Reading the interface of a minibinder against MraZ

The target is the transcriptional regulator MraZ from Chromatiales, possibly a single domain of it, and the starting design is a helical minibinder of 86 residues. Structures and outcomes here are computed rather than measured, so every effect on binding is a prediction.

Target sequence: MFRGVHNLSLDGKGRMAIPSRYRERLHDECGGRMVLTINPDEPCLWLYPLNEWEPIEAQLTQLPRSDRFGQQLKRRLMRYASDCQLDGSGRILLPPMLREFGELEKSMVLFGVSNKFEIWSEAHWLESEAVMEQGEIDESQATEASLKLVL

Starting design: GLSASEREYQRRRRYAFLLIPPFKRLLKLTLRYLSQIRDGEIGEPGAMTEEEFLRRFREISKNFTPEDMETFMQVMRRYHAWRASQ

Predicted complex (target, then binder):
Amino acid sequence: MFRGVHNLSLDGKGRMAIPSRYRERLHDECGGRMVLTINPDEPCLWLYPLNEWEPIEAQLTQLPRSDRFGQQLKRRLMRYASDCQLDGSGRILLPPMLREFGELEKSMVLFGVSNKFEIWSEAHWLESEAVMEQGEIDESQATEASLKLVL
Amino acid sequence: GLSASEREYQRRRRYAFLLIPPFKRLLKLTLRYLSQIRDGEIGEPGAMTEEEFLRRFREISKNFTPEDMETFMQVMRRYHAWRASQ
Repeated sequence: MFRGVHNLSLDGKGRMAIPSRYRERLHDECGGRMVLTINPDEPCLWLYPLNEWEPIEAQLTQLPRSDRFGQQLKRRLMRYASDCQLDGSGRILLPPMLREFGELEKSMVLFGVSNKFEIWSEAHWLESEAVMEQGEIDESQATEASLKLVL
Repeated sequence: GLSASEREYQRRRRYAFLLIPPFKRLLKLTLRYLSQIRDGEIGEPGAMTEEEFLRRFREISKNFTPEDMETFMQVMRRYHAWRASQ
């Protein structure tokens, strides 16, 4: 799927170029159609190919009204959800509200995470990486699936 | 070398430092200034001068211990290595 970390630039019109190695795949899998939203836990954006977003949206729609946590999560993700299209030059437009949320500046980071990308300001990325390096891994939070990983 | 308990104490200190606003402000200031250098914007109207950068750098970091400053510099060394690998 998607993986790795890349630096990129935000242009004066609020656009960013998708790395060329992903462009053909994105055209083939989703016609270049994508959805931007926020990461509810960190100051970065999530960018999904439309074919990966649609199952997630279906799950959000099916959350019970009594699931207060689920409804709040749904509201946050849907408030910021924005359709975007890979253009002929391989760029997407980042809406101003999303750029404000991520505090995005000219220098940015794209991080591929399985079925999506994360879009970070360089400052937020470096903060997050430095914090992760100093943090402890708490195995008491692990599920059976993570404990069975062979690395 | 350091004992296991002293290594843990130092790790906790570094973790706490990374969360305070002065660290975040200094990082943002420094990255912006470096971006100006890379883009050849030094000397243009609105560009931060070296004197202004150094003044703001000193003000933001005035309460850093030597260990705090070393932690900040390690973050910057990793940043430079990452940029060079791109």

The binder's first, second and fourth helices lie against a target helix running from about Glu122 to Gln134. Charged binder residues also reach a target loop bearing Glu103, Glu105 and Lys106, while the binder's C-terminal end rests on strands carrying the target's Val5, His6, Asn7 and Val109. All edits are to the binder, and each mutant is made from and compared with the baseline, the best design so far.

We begin with F23D+K24M+R32F, all in the second helix. Phe23 grazes the target's Glu127, Lys24 lies against that same residue, and Arg32 forms a salt bridge with target Glu105. The mutant ranks worse and is set aside. Its placement on the target is too uncertain to read contacts from, but removing positive charges and adding a negative one plausibly suits this acidic surface poorly.

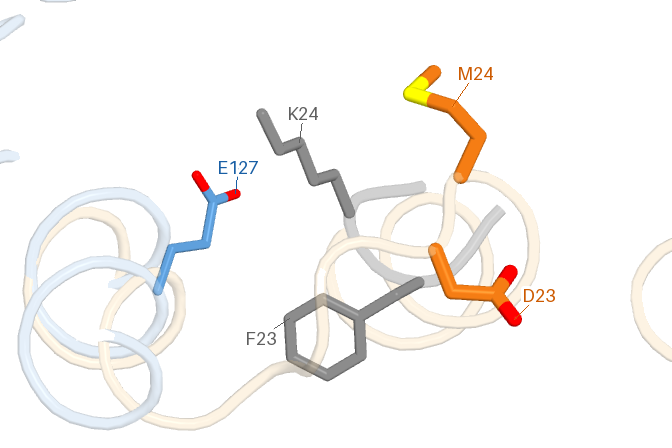
K24M and F23D overlaid on the baseline pose near target Glu127, with old side chains gray, new ones orange and target residues blue. The close-ups each come from a single predicted structure, whose polar contacts are dashed; the text goes by what most predictions agree on, which may be fewer bonds.

K24I+R83Y replaces the lysine beside target Glu127 and the fourth-helix arginine that pairs with target Glu122. This scores far below the baseline, with no dependable binding geometry. Again, positive charges facing glutamates are gone, though either edit could be responsible.

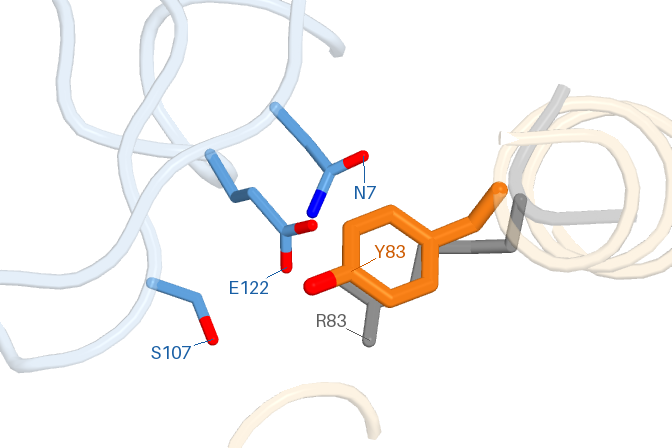
R83Y overlaid on the baseline pose beside target Asn7, Ser107 and Glu122.

In S35Q+Q36H, on the second helix, the old serine only brushes target Ser107 and the old glutamine has no lasting contact. The mutant ranks better and becomes the baseline. Gln35 lies along target Lys106 and hydrogen bonds to Ser107, and the binder's Arg32 and Asp39 now rest against their salt-bridge partners. His36 stays clear of the target. A longer polar side chain at 35 may bridge a gap that serine leaves open, but the edits are not tested apart.

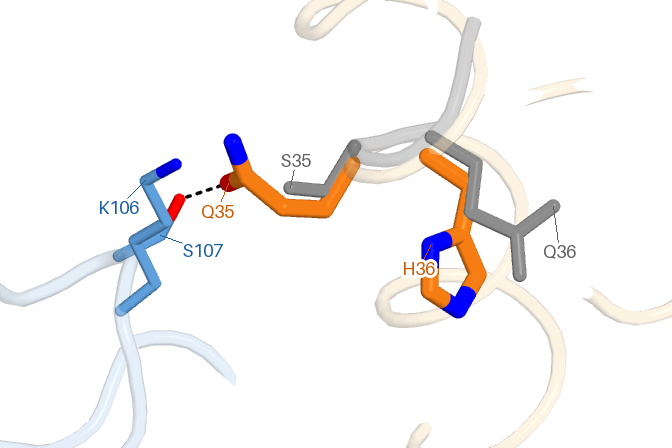
S35Q and Q36H with target Lys106 and Ser107.

M48P+W82M alters a loop methionine away from the interface and a fourth-helix tryptophan resting on target Val5 and Asn7. It scores above the baseline, and both edits are carried forward. Met82 makes a backbone hydrogen bond with target Asn7 and settles against Val109 and Glu122. The binder's Arg83 gains a hydrogen bond to target Ser107, while its Tyr79 loses one to Glu122. Flexible methionine may fit this corner more easily than a rigid ring, and Pro48, which finds no partner, could help by stiffening its loop.

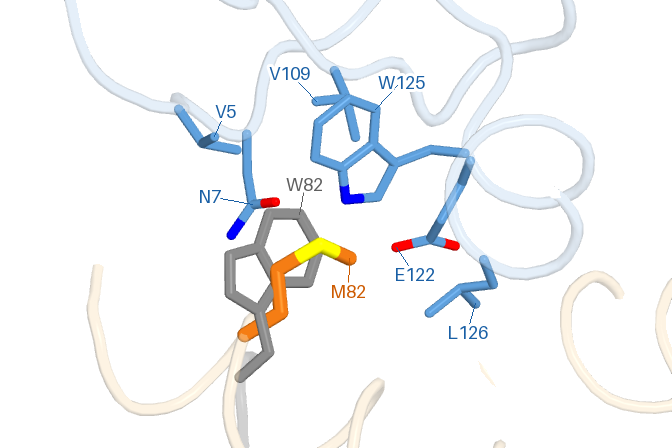
W82M among target Val5, Asn7, Val109, Glu122, Trp125 and Leu126.

F23L+E41H changes residues at the margins: Phe23 skims target Glu127, and Glu41, in a loop, skims target Lys106. The result ranks far worse, and the model cannot place the binder reliably. Such light contacts do not explain the drop. Phe23 may support the binder's own fold, or the negative charge near Lys106 may matter.

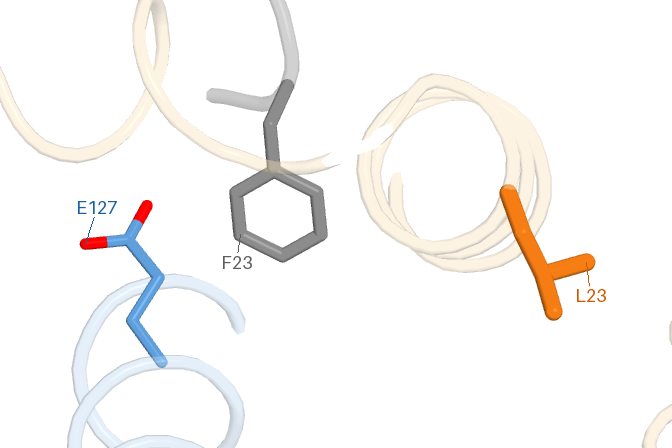
F23L overlaid on the baseline pose near target Glu127.

Next is L18E+Q86W. Leu18, in the first helix, covers target Ala130 and Val131, and the terminal Gln86 touches target Asn7 and hydrogen bonds to the backbone of Val5. The mutant falls far below the baseline and has no trustworthy pose. Glutamate would put a charge on a nonpolar patch of an acidic helix, and tryptophan may be too bulky beside the strand.

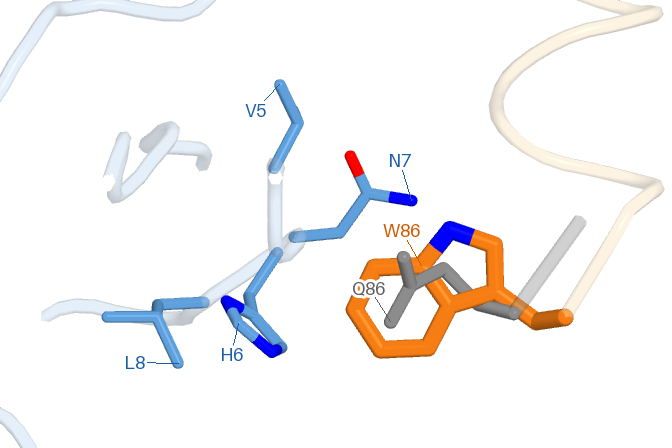
Q86W overlaid on the baseline pose by target Val5, His6, Asn7 and Leu8.

L27F+R78M acts on the middle of the interface. Leu27, in the second helix, sits on target Ala123, Leu126 and Glu127, while Arg78, in the fourth, touches target Ala130 and pairs with Glu133. This ranks far worse, and how it docks is unclear. The ring may crowd a close fit between helices, and methionine cannot keep the salt bridge.

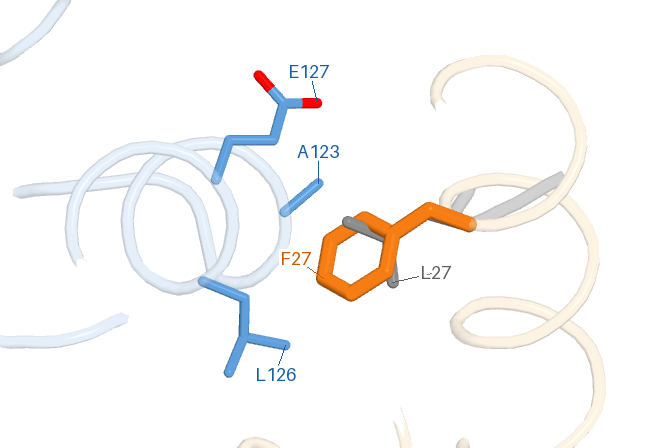
L27F overlaid on the baseline pose against target Ala123, Leu126 and Glu127.

L31I+R32Y edits neighbors in the second helix, the leucine lying on target Glu122, Ala123 and Leu126 and the arginine paired with target Glu105. It scores far below the baseline, again without a reliable placement. Isoleucine branches closer to the backbone than leucine and may fit differently, while tyrosine, like the earlier phenylalanine at 32, gives up the charge.

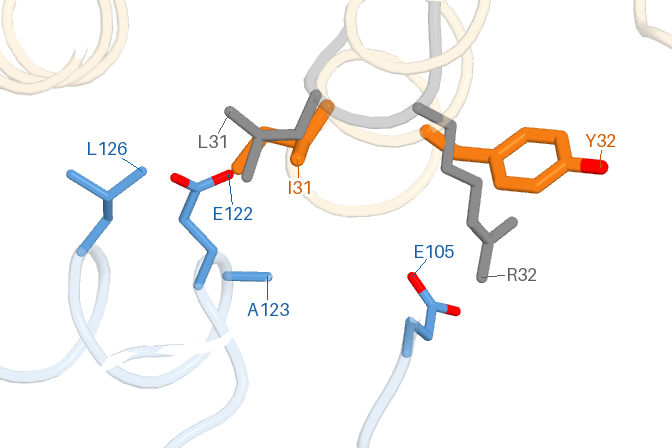
L31I and R32Y with target Glu105, Glu122, Ala123 and Leu126.

In R14N+I20T+I42M, the first-helix arginine touches and hydrogen bonds to target Gln134, and the loop isoleucines have no regular partner on the target. The mutant ranks better, so all three edits enter the baseline. Asn14 still touches Gln134 but lacks the hydrogen bond, and Thr20 and Met42 remain off the interface. The binder's Glu41 now forms a salt bridge with target Lys106. Perhaps the neighboring edit at 42 repositions that loop, though no edit can be credited alone.

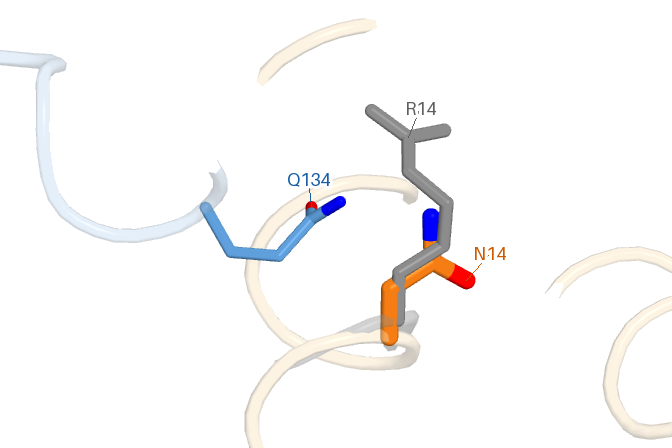
R14N beside target Gln134.

E8R+T49S involves a first-helix glutamate and a loop threonine, neither in steady contact with the target. This one ranks worse. The new side chains find no partners either, and the binder's Gln35 regains a hydrogen bond to target Ser107 that the baseline had lost. The contacts do not account for the decline.

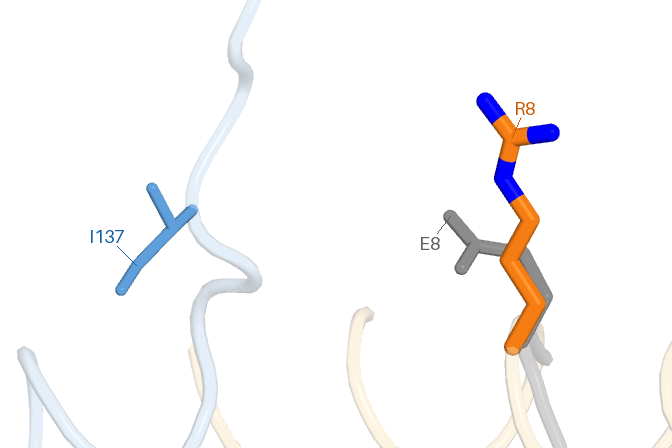
E8R near target Ile137.

E8R+R55A pairs the same charge reversal with the removal of a third-helix arginine that is also off the interface. It ranks about level with the baseline, which stays. Neither new residue engages the target. Arg8 thus looks tolerable, which casts some suspicion on T49S in the previous mutant.

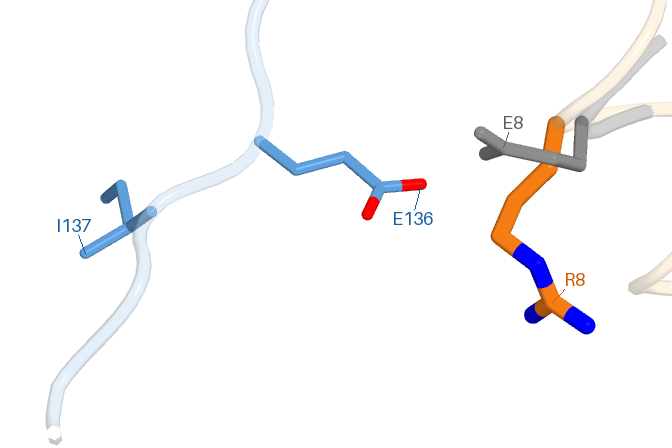
E8R near target Glu136 and Ile137.

Q35E+H36Q+A81G changes the glutamine lying along target Lys106, plus His36 and the fourth-helix Ala81, which make no stable target contact. The mutant scores far below the baseline, and its pose is uncertain. Glutamate at 35 could be repelled by target Glu105 despite the nearby lysine, and glycine tends to weaken helices.

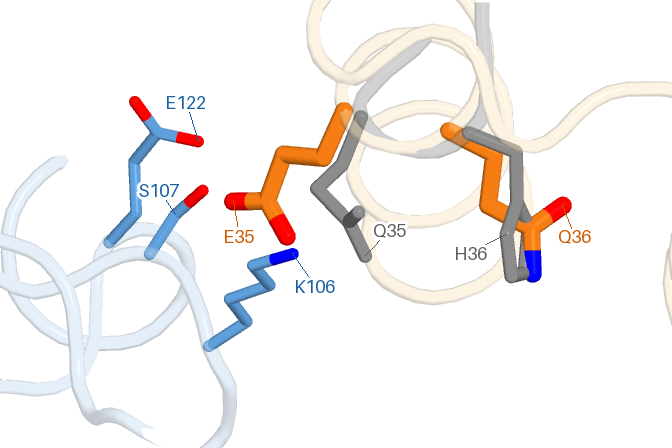
Q35E and H36Q overlaid on the baseline pose near target Lys106, Ser107 and Glu122.

E8R+Y9E edits adjacent first-helix residues, neither of which holds on to the target. The ranking is essentially unchanged, and the baseline is kept. Arg8 now forms a salt bridge with target Glu136, the binder's Arg11 hydrogen bonds to the target backbone at Gln134 and Gly135, and Glu9 stays free. Polar contacts at an exposed edge may barely repay the loss of interactions with water.

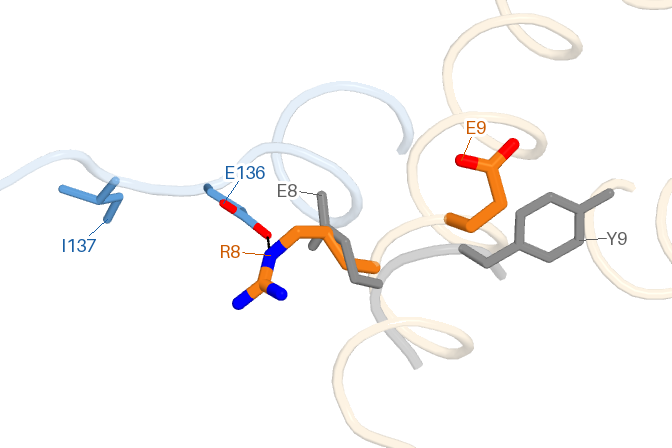
E8R and Y9E with target Glu136 and Ile137.

Now consider Q35R+R78K. Gln35 rests on target Lys106, and in this baseline Arg78 lies over target Leu126 and Glu129 while pairing with Glu133. The mutant ranks far worse. Arg35 pairs with target Glu105, and Lys78 keeps the Glu133 salt bridge but leaves Leu126 and Glu129. The binder's Arg38 and Arg83 lose their hydrogen bonds to target Ser107, and its Glu41 loses the bridge to Lys106. The new charge pair apparently cannot offset a disturbed polar network and reduced packing.

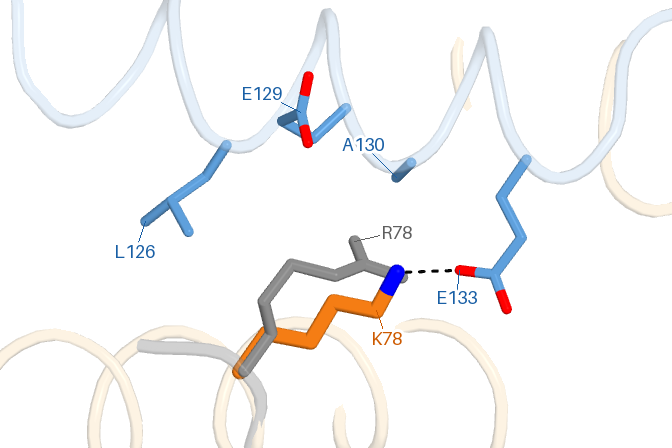
R78K with target Leu126, Glu129, Ala130 and Glu133.

E8K+L18F replaces the unengaged Glu8 and the leucine covering target Ala130 and Val131. It lands far below the baseline. Lys8 finds no partner, Phe18 keeps the leucine's contacts and adds target Gln134, and the binder's Arg83 loses its bond to target Ser107. Since a positive charge at 8 can be tolerated, the ring is the likelier cause, perhaps by shifting how the helices meet.

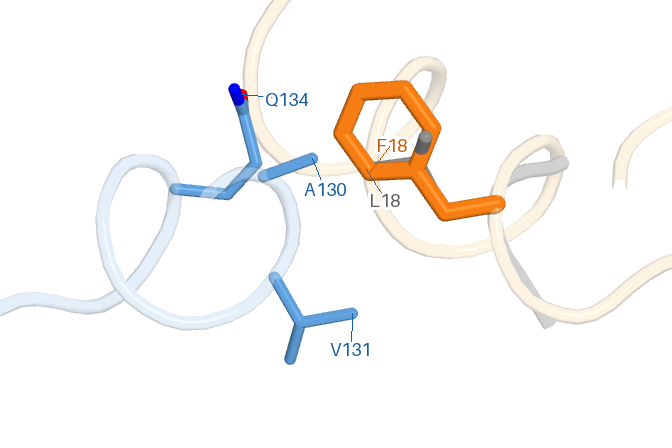
L18F against target Ala130, Val131 and Gln134.

L18A+D39E shortens that same leucine on target Ala130 and Val131 and lengthens the second-helix aspartate paired with target Lys106. This also ranks far worse. Ala18 hardly reaches Ala130, and Glu39 lies against Lys106 and keeps the salt bridge while the binder's Glu41 loses its own. The binder's Gln35 bonds to target Ser107 and its Val75 meets target Leu126, evidently without compensating. Together, the mutants at 18 suggest a patch that suits leucine's size and nonpolar character, though each carries another edit.

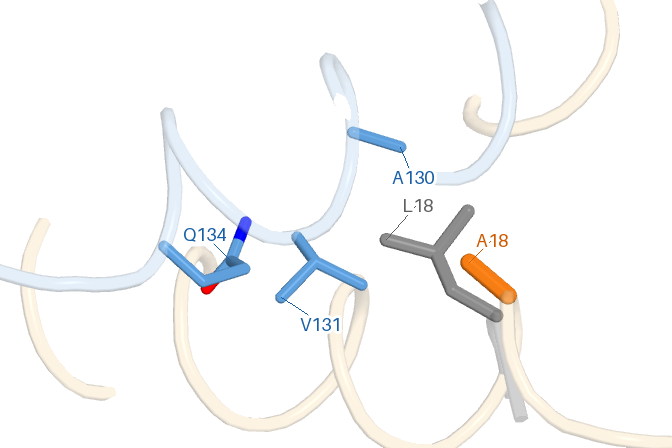
L18A with target Ala130, Val131 and Gln134.

E8R+Q35E+M82W changes the free Glu8, the glutamine on target Lys106, and the methionine that meets target Asn7, Val109 and Glu122. The mutant scores far below the baseline. Arg8 just brushes target Glu136, Glu35 touches Lys106 without a salt bridge, and Trp82 lies on target Val5, Asn7 and Val109. The binder's Arg11 bonds to the target backbone and its Tyr79 to target Glu122, but the Glu41 bridge to Lys106 and the Arg83 bond to Ser107 disappear. This partly reverses the contact changes seen with W82M, consistent with methionine fitting better, although charge at 35 may also contribute.

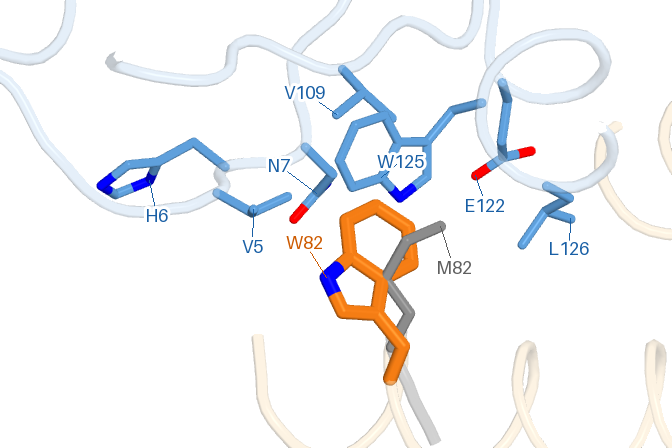
M82W among target Val5, His6, Asn7, Val109, Glu122, Trp125 and Leu126.

The best design overall carries R14N+I20T+S35Q+Q36H+I42M+M48P+W82M. It ranks far better than the start, and its interface is predicted with confidence.

Final design: GLSASEREYQRRRNYAFLLTPPFKRLLKLTLRYLQHIRDGEMGEPGAPTEEEFLRRFREISKNFTPEDMETFMQVMRRYHAMRASQ

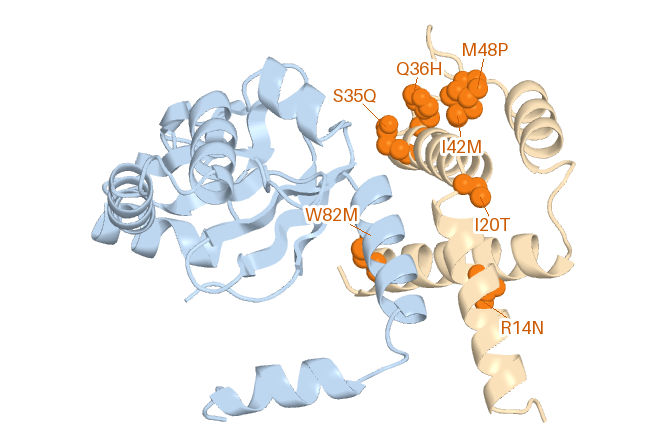
The final complex, with the target pale blue, the binder pale orange and side chains that differ from the start as orange spheres.

What does this target want from a binder? Because edits came in groups, each preference is an inference. The predictions favor close nonpolar packing along the target helix, with binder Leu18 on Ala130 and Val131, Leu27 and Leu31 around Ala123 and Leu126, and the unedited Tyr15 and Tyr79 alongside. They favor positive side chains facing the target's glutamates: Lys24 by Glu127, Lys28 at Glu103, Arg32 at Glu105, Arg78 at Glu133 and Arg83 at Glu122. Around target Lys106 and Ser107 they favor a polar network of binder Asp39, Glu41, Arg38 and Arg83, with neutral glutamine at 35, and by the target's strands a flexible methionine at 82.

The predictions argue against changing the size, branching or polarity of the interface leucines, neutralizing the basic residues that face glutamates, charging position 35 with either sign, or replacing Phe23. Extra polar contacts toward target Glu136 bring no predicted gain.